Designing an antibody against thioredoxin

The target is thioredoxin: MKPVNVTDANFQAEVLNSDLPVLVDFWAAWCGPCRMMGPVIDEIAGEYEGKLKVCKMNVDENPNTPTKYGIMSIPTLILFKDGAPVKKLIGFRPKNDIIAELGI

The starting antibody Fv, with VH and VL each numbered sequentially: VH: EVQLVESGGGLVKPGGSLRLSCAASGFTFKDVVMHWVRQTPEKRLEWVATITTSSGRTYFPDSVKGRFTISRDNAKNSLYLQMNSLRAEDTAVYYCARQAPIDDDDLGSGIDVWGQGTTVTVSS VL: DIVMTQTPLSLSVTPGQPASISCKSSQRLPLYKGITFLNWYLQKPGQSPQLLIYYVSNRFSGVPDRFSGSGSGTDFTLKISRVEAEDVGVYYCMQSTQTLLTFGGGTKVEIK

Co-folded model of the target and the binder:
């Protein structure tokens, strides 16, 4: 399963209303560490299919949601459960570090 | 030759405003992420602002958020920093800085070129 | 924020002797596909900072091979095998694992 691209318009439906926990990767194309983390996020999406919904949001194309959640630096991962943020990781990490730090 | 030349520094009283400019040459300015970094009298380097390419999205640390605005004019190859509500702790040399460009084999990260700096002094 | 701590704060070095500068990060800077986002800058007297070493160990164009960088995790080192008069200045490490860039406090290198 590949990550779902989310926007300001569909964030409520795809993330906040999800029956699964949702991991959201906030990124931008100009961000070197974000580009390096992209394949890592793709691997997590495949490995956790059915257990975790994995989403990506381009912060350059979507100004409102990153501002709402206080995204001051990228890459940033936020884990949502039941419509609420429960964990936040800032900066590049390889797969096993993400898994350990998020408890997934 | 890549060059970044800052201007607009000077002496200003607390609560005042200044606008810094940076003239860029020697590269395709519109395609490159730009930063402002300041160096305090204690010689500490502090990141102050980032502006993306033509999208215009901007980033700031908490220390200057709401007081500083970064902008660019890609047609003039110019970067700007508008500084409002200045405080004594904003006293520093302000550098215009270029993020290392991204290409197919390079991830583009960090700063590869710095300007010469322009001095801002905030004093009674 | 990732805090970058440099030691020593200053060095006074006899010309031709080696110098070593330590940079420690408050959290691990990961290595992935041969890359760790850690750079070194030199600011010579009266000049702006200039890129010296990128991704821990890669010398930027025009940087002499007497400069070398190493390290991983939280511990990084810049070495100058034989210090020359032109090497005087303040050295800074910087991490860029995220867009919020943070710098070490600087290490002043002088000739005695």
């Amino acid at each position: 399963m590949k990550p779902v691209n989310v926007t300001d318009a569909n964030f409520q439906a795809e993330v906040l209303n999800s029956d699964l926990p949702v991991l959201v990767d906030f990124w931008a194309a100009w961000c070197g560490p974000c580009r390096m983390m992209g394949p890592v996020i793709d691997e997590i999406a495949g490995e956790y299919e059915g257990k975790l919904k994995v989403c990506k949001m381009n912060v350059d194309e979507n100004p409102n949601t990153p501002t709402k959640y206080g995204i001051m630096s990228i890459p940033t991962l936020i884990l949502f459960k039941d419509g609420a943020p429960v964990k936040k990781l800032i900066g590049f990490r390889p797969k096993n570090d993400i898994i350990a730090e998020l408890g997934i | 030759e890549v060059q970044l030349v800052e201007s607009g520094g000077g002496l200003v009283k607390p609560g005042g405003s200044l606008r810094l400019s940076c003239a860029a040459s020697g590269f395709t300015f519109k395609d490159v992420v730009m930063h402002w970094v300041r160096q305090t009298p204690e010689k500490r380097l502090e990141w102050v602002a980032t502006i993306t390419t033509s999208s215009g999205r901007t980033y700031f640390p908490d220390s200057v958020k709401g007081r500083f605005t970064i902008s660019r004019d890609n047609a003039k190859n110019s970067l700007y920093l508008q500084m409002n509500s200045l405080r004594a702790e904003d006293t520093a040399v302000y550098y215009c800085a270029r993020q290392a460009p991204i290409d197919d084999d390079d991830l583009g990260s960090g700063i590869d070129v710095w300007g010469q700096g322009t001095t801002v002094t905030v004093s009674s | 924020d990732i805090v970058m701590t440099q030691t020593p704060l200053s060095l006074s070095v006899t010309p031709g002797q080696p110098a070593s500068i330590s940079c420690k990060s408050s959290q691990r800077l990961p290595l992935y596909k041969g890359i760790t986002f850690l750079n070194w800058y030199l600011q010579k007297p009266g000049q702006s900072p200039q890129l010296l070493i990128y991704y821990v160990s890669n010398r930027f164009s025009g940087v002499p091979d007497r400069f070398s960088g190493s390290g991983s995790g939280t511990d990084f080192t810049l070495k100058i095998s034989r210090v020359e008069a032109e090497d005087v200045g303040v050295y800074y490490c910087m991490q860029s694992t995220q867009t919020l860039l943070t710098f070490g406090g600087g290490t002043k290198v002088e000739i005695k």

Every structure and outcome here comes from computation, and no affinity has been measured.

1. What happens with VL T99I, given that the threonine lies against thioredoxin's W30 and I74 and hydrogen-bonds to S73 and I74? The mutation is predicted to weaken binding, so the starting design remains the template, the best design so far. Isoleucine touches target W30 and S73 and keeps the bonds made by its own backbone. It has no hydroxyl, however, and the side-chain bonds to target S73 and the I74 backbone disappear, which probably explains the decline.

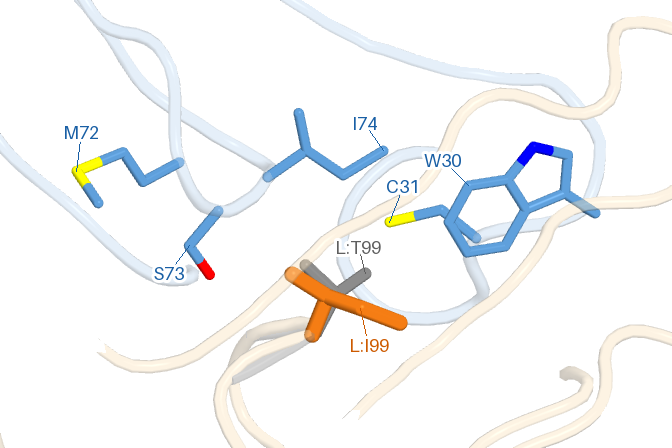
VL T99I beside target W30, S73 and I74, with the old side chain gray, the new one orange and target residues blue. Here and below, any dashes link polar atoms that lie close in one sampled model; the text goes by what most predictions agree on, which may be fewer bonds.

2. VH T52 touches target W30, while VH D106 has no lasting contact with the target. What do VH T52V and VH D106P do together? They are predicted to strengthen binding, and both enter the template. Valine still meets target W30, the proline backbone bonds to target R35, and VH Y59 gains a bond to target D60, although VH G108 and VL T99 lose bonds to target G32 and S73, respectively. A nonpolar valine may suit the tryptophan ring, and proline may steady CDR-H3, but their contributions cannot be separated.

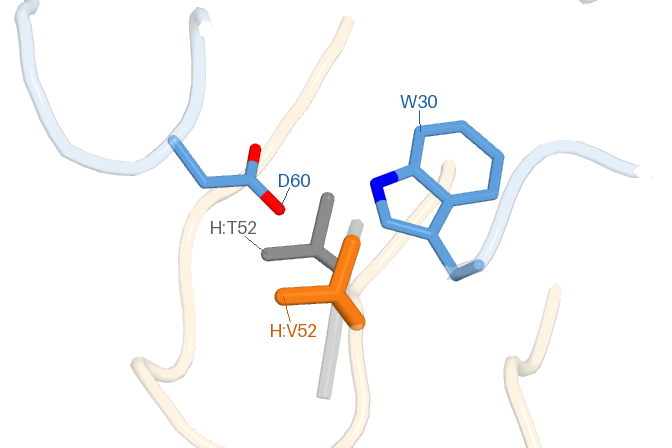
VH T52V with target W30 and D60.

3. How does the template respond to VH T50I with VL Q98T, when the old threonine only grazes target W30 and the glutamine bonds to target S73 and touches I90? Predicted binding weakens greatly, and the template stands. Isoleucine settles against target W30 and the new threonine still reaches I90, but target S73 loses its bonds to VL position 98 and to the backbones of VL T99 and VL L100. Loosening this network plausibly outweighs the added packing.

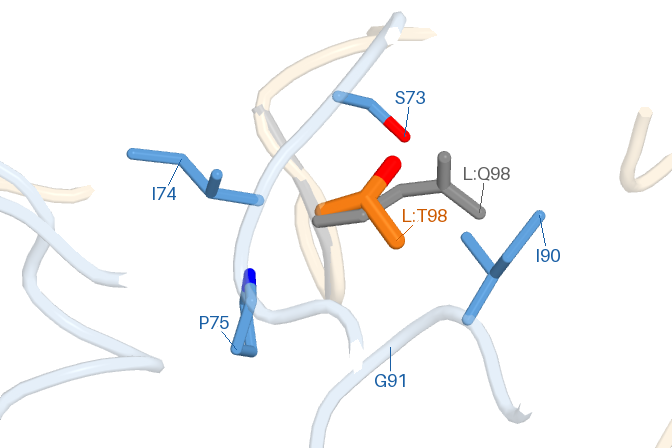
VL Q98T among target S73, I74, P75 and I90.

4. VL Q27 brushes target I90 and R93, and VL Q98 engages target S73 and I90. What should we expect from VL Q27M with VL Q98L? This candidate is predicted to weaken binding sharply and is set aside. The modelling finds no reliable arrangement of the complex, so there are no new contacts to interpret. Leucine cannot make glutamine's side-chain hydrogen bond, but that is only a possible cause.

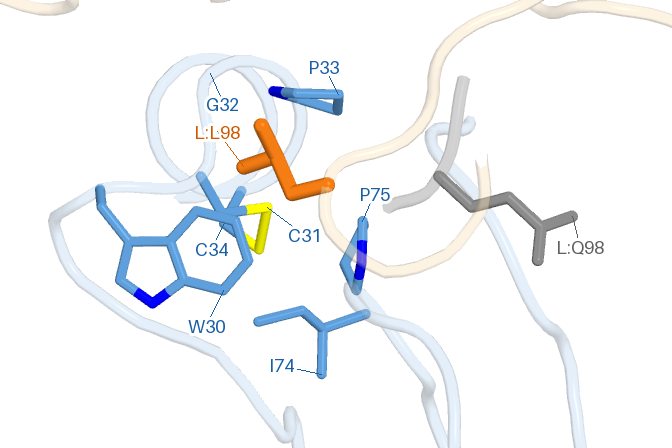
VL Q98L laid onto the template's pose, with target W30, P33, I74 and P75.

5. What about VH L107Y with VL Q98A, where the leucine backbone bonds to target R35 and the glutamine spans target S73 and I90? A large weakening is predicted, so neither is kept. Tyrosine rests against target R35 and M36, while alanine only skims the surface around S73 and I90. VH Y59 also loses its bond to target D60. Alanine may be too short for this site, though the tyrosine could share the blame.

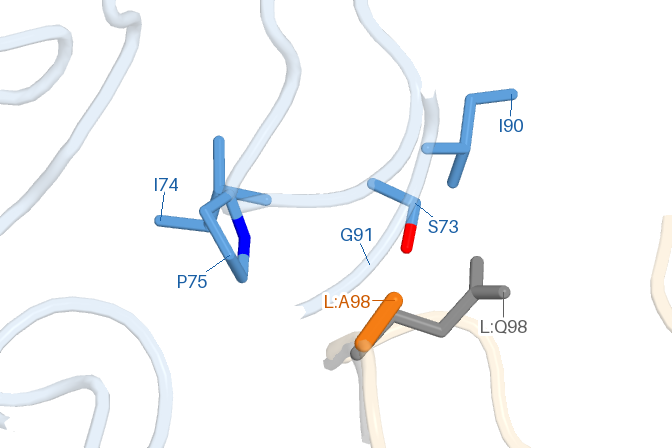
VL Q98A near target S73, P75, I90 and G91.

6. VL T99 now sits against target W30, C31 and I74, with hydrogen bonds to S73 and I74. How does VL T99L fare? It is predicted to weaken binding greatly, leaving the template unchanged. Leucine touches target W30 and S73 and retains its main-chain bonds, but the side-chain bond to the target I74 backbone goes, as does the neighbouring bond from VL Q98 to target S73. Together with the isoleucine result, this suggests a site that prefers a small side chain with a hydroxyl.

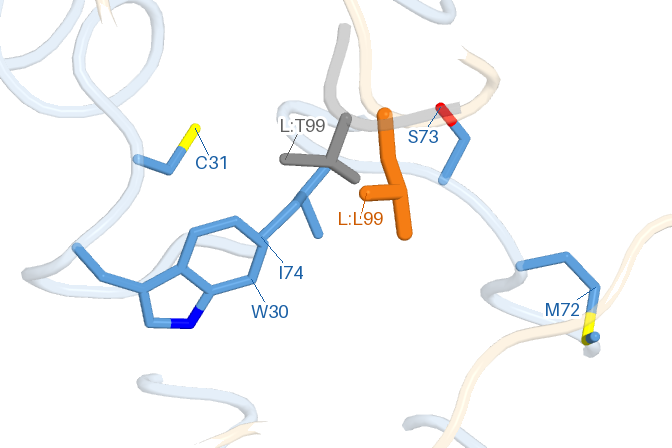
VL T99L beside target W30, C31, S73 and I74.

7. VL T97 meets the target through a main-chain hydrogen bond with F92. What follows from VL T97L? Binding is predicted to strengthen, and this candidate becomes the template. Leucine preserves that bond and adds contact with target G91 and F92, with no changes elsewhere. The likely benefit is a nonpolar side chain covering surface beside an aromatic ring, at a position where the threonine hydroxyl had no steady target partner.

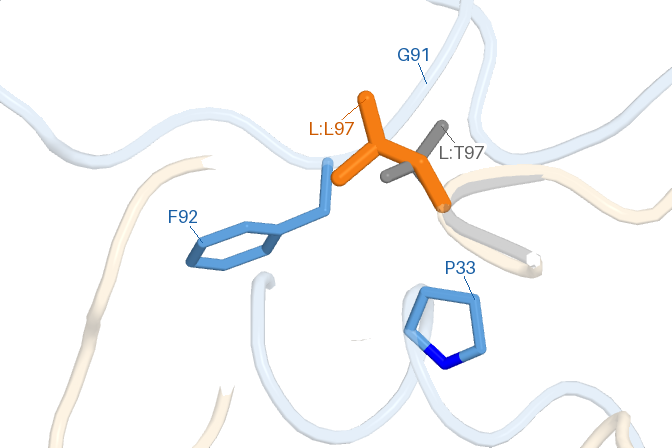
VL T97L with target P33, G91 and F92.

8. VH S55 lies at the edge of target D60, and VL Y32 covers target M36, V40, F92 and P94. Where do VH S55N and VL Y32I take us? The pair is predicted to weaken binding substantially and is dropped. Asparagine touches target D60 and bonds to its backbone, but isoleucine reaches only target M36 and F92, and VL L97 loses its main-chain bond to F92. The broad tyrosine ring probably fills this hydrophobic patch better, although neither mutation is tested alone.

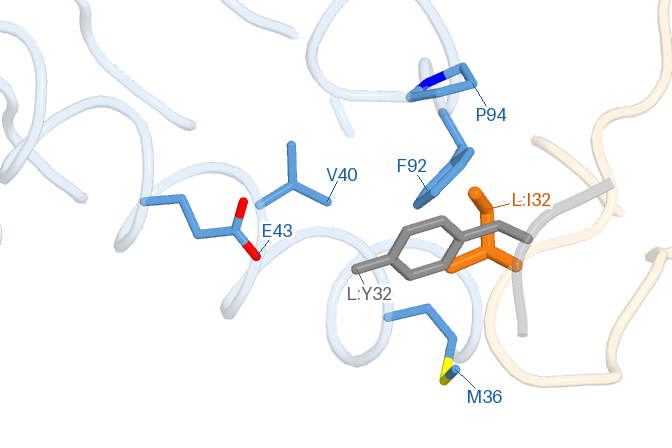
VL Y32I facing target M36, V40, F92 and P94.

9. What if VH R57Y replaces an arginine resting on target D60, while VL Q98M replaces the glutamine at target S73 and I90? The prediction is weaker binding, and the template holds. Tyrosine contacts target P63 instead of D60, and methionine lies along target I90 and G91 without bonding to S73. VL T99 regains a bond to that serine. Losing the glutamine amide, or the positive charge near the target's aspartate, could account for the result.

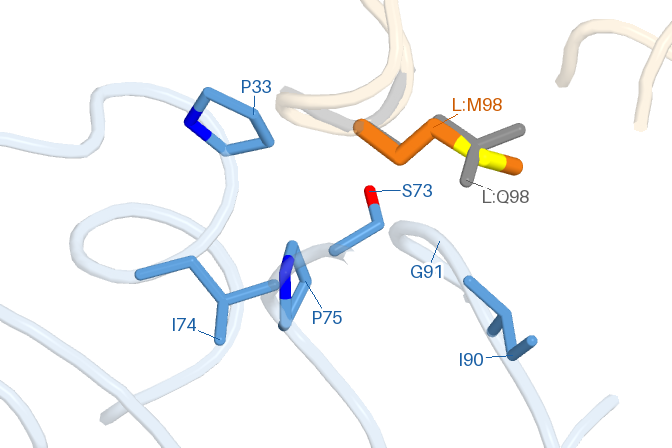
VL Q98M near target S73, I90 and G91.

10. VL T99 contacts target W30, C31, S73 and I74, and VL L100 touches target S73 and bonds to it through the backbone. What is the effect of VL T99I with VL L100P? Together they are predicted to weaken binding severely, and neither goes forward. Isoleucine keeps only a backbone bond to target S73, and proline makes no stable contact. VL T99I was already unfavorable alone in the starting design, and proline, which lacks a backbone NH, probably disturbs the loop further.

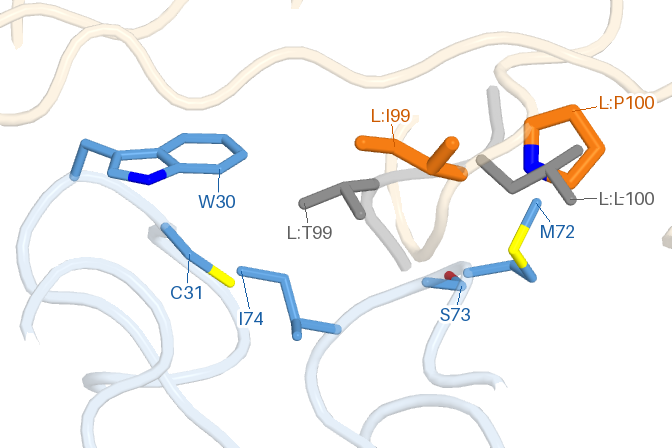
VL T99I and VL L100P with target W30, M72, S73 and I74.

11. With VH R57 against target D60 and VL Q98 at target S73 and I90, how do VH R57L and VL Q98H compare with the template? This candidate is predicted to weaken binding and is not retained. Leucine meets target V59, while histidine bonds to target S73 and touches I90 and G91. Yet the backbones of VL T99 and VL L100 release target S73, and VH Y59 loses its bond to target D60. Keeping a bond from VL position 98 may be insufficient when the surrounding network shifts.

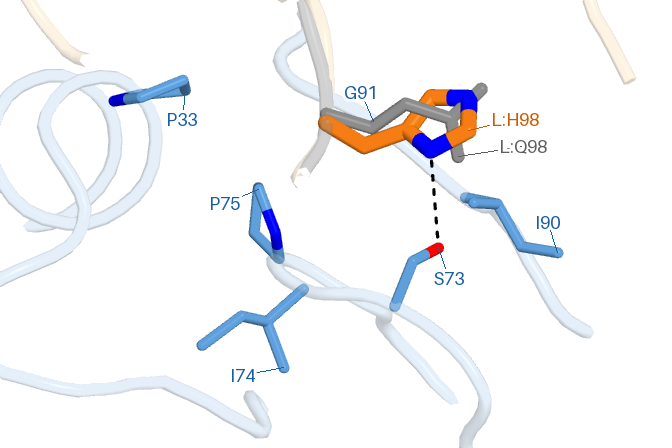
VL Q98H among target S73, P75, I90 and G91.

12. VL T36 has no persistent contact with thioredoxin. What does VL T36S do? Predicted binding is essentially unchanged, and the template keeps its threonine. Serine makes no persistent contact either. Elsewhere, VH R57 picks up target V59 while VL P30 lets go of target F92. The missing methyl group seems to matter little here.

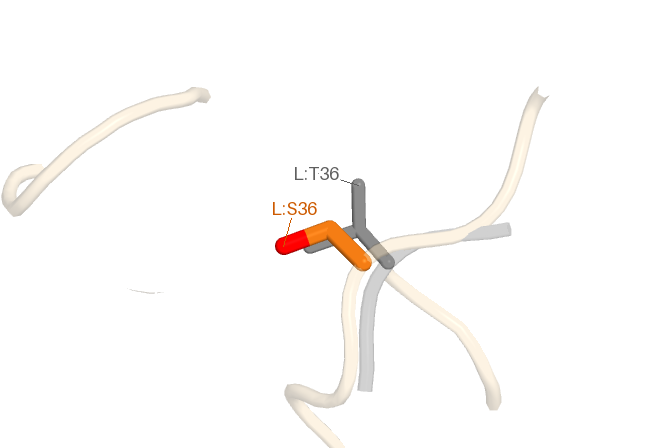
VL T36S, with no target residue close enough to be drawn.

13. VL P30 leans on target F92 and P94, while VL Q98 bonds to target S73 and touches I90. What comes of VL P30V with VL Q98H? Binding is predicted to weaken markedly, so the template stays. No trustworthy pose emerges, and contacts therefore cannot explain the outcome. Histidine did allow a defined pose in candidate 11, which raises the possibility that the proline helps to shape CDR-L1.

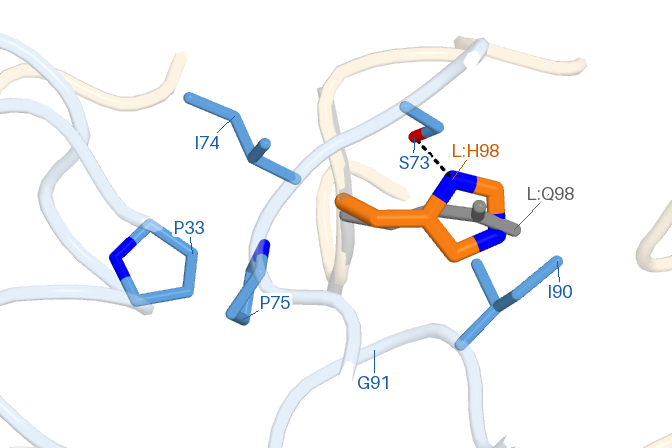
VL Q98H with target P33, S73, I90 and G91.

14. Neither VH G108 nor VL F60 holds a steady contact with the target. What do VH G108F and VL F60A bring? They are predicted to strengthen binding, and both join the template. The new residues make no steady target contact themselves. However, the VH P106 backbone gains a bond to target R35, VH L107 meets target M36, and VH S109 bonds to the target W30 backbone. CDR-H3 may be settling into a better shape, but the contacts do not show which mutation is responsible.

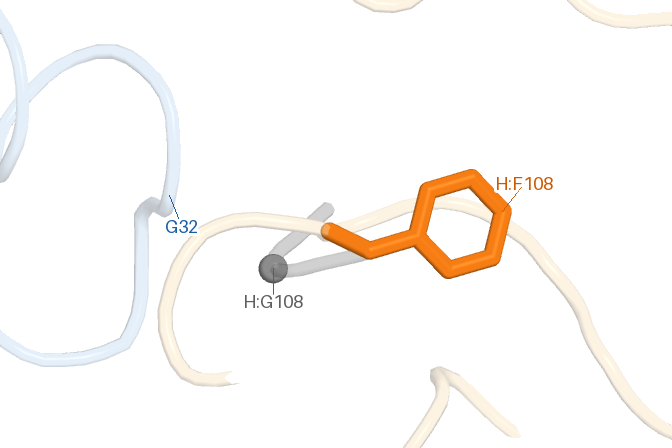
VH G108F near target G32.

15. VH R57 now makes only glancing contact with target V59, D60 and P63, while VL L97 covers target G91 and F92 and bonds to the F92 backbone. How do VH R57M and VL L97W fare? The pair is predicted to weaken binding by a wide margin and is discarded. Methionine touches target D60 and P63. Tryptophan keeps both the contact and the bond with target F92 but loses G91. Its bulky ring may fit less well than leucine, though removing the arginine could also contribute.

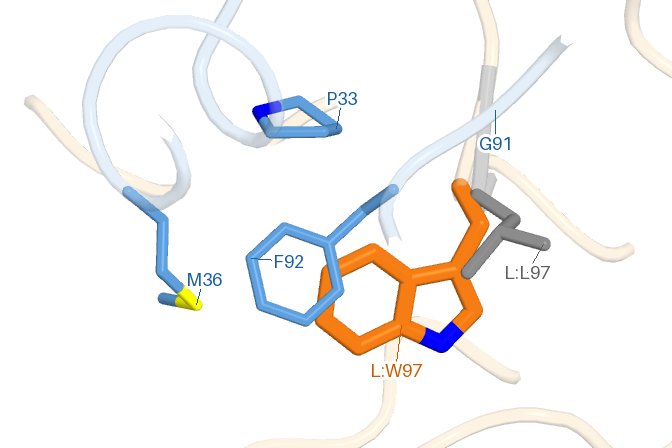
VL L97W beside target P33, M36, G91 and F92.

The best design carries VH T52V, VH D106P, VH G108F, VL F60A and VL T97L. It has a confidently modelled interface and is predicted to bind far more strongly than the starting antibody.

Its sequence is: VH: EVQLVESGGGLVKPGGSLRLSCAASGFTFKDVVMHWVRQTPEKRLEWVATIVTSSGRTYFPDSVKGRFTISRDNAKNSLYLQMNSLRAEDTAVYYCARQAPIDDDPLFSGIDVWGQGTTVTVSS VL: DIVMTQTPLSLSVTPGQPASISCKSSQRLPLYKGITFLNWYLQKPGQSPQLLIYYVSNRASGVPDRFSGSGSGTDFTLKISRVEAEDVGVYYCMQSLQTLLTFGGGTKVEIK

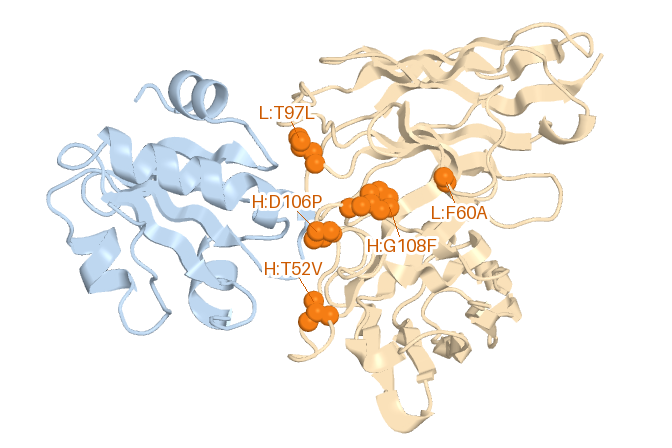
The whole final complex, with thioredoxin pale blue, the antibody pale orange and side chains that differ from the start as orange spheres.

What, then, does thioredoxin want from a binder? The predictions favor a CDR-L3 that hydrogen-bonds closely to target S73 and I74, using the small hydroxyl-bearing VL T99, the amide of VL Q98 and the backbone of VL L100. Larger hydrophobic residues at VL 99 are the clearest thing to avoid, and proline at VL 100 is suspect. Every candidate replacing VL Q98 or VH R57 also has weaker predicted binding, although each carries a second mutation.

Beside that polar centre, the predictions favor nonpolar side chains of suitable size. Leucine at VL 97 covers target G91 and F92, where tryptophan may be too large. VL Y32, VL P30, VL I35 and VL F37 share the patch formed by target P33, M36, V40, F92 and P94, and the rings at VL 30 and VL 32 appear worth keeping. VL R28 adds a salt bridge to target D97, though no candidate tests it.

On the VH side, the favored design surrounds target W30 with VH V33, VH T50, VH V52 and VH Y59, while VH Q99 and VH S109 bond to its backbone. VH P106 and VH L107 hold CDR-H3 against target R35 and M36. Overall, the predictions favor adding well-fitted packing and perhaps steadying this loop, while preserving the backbone bonds to target S73, I74 and F92.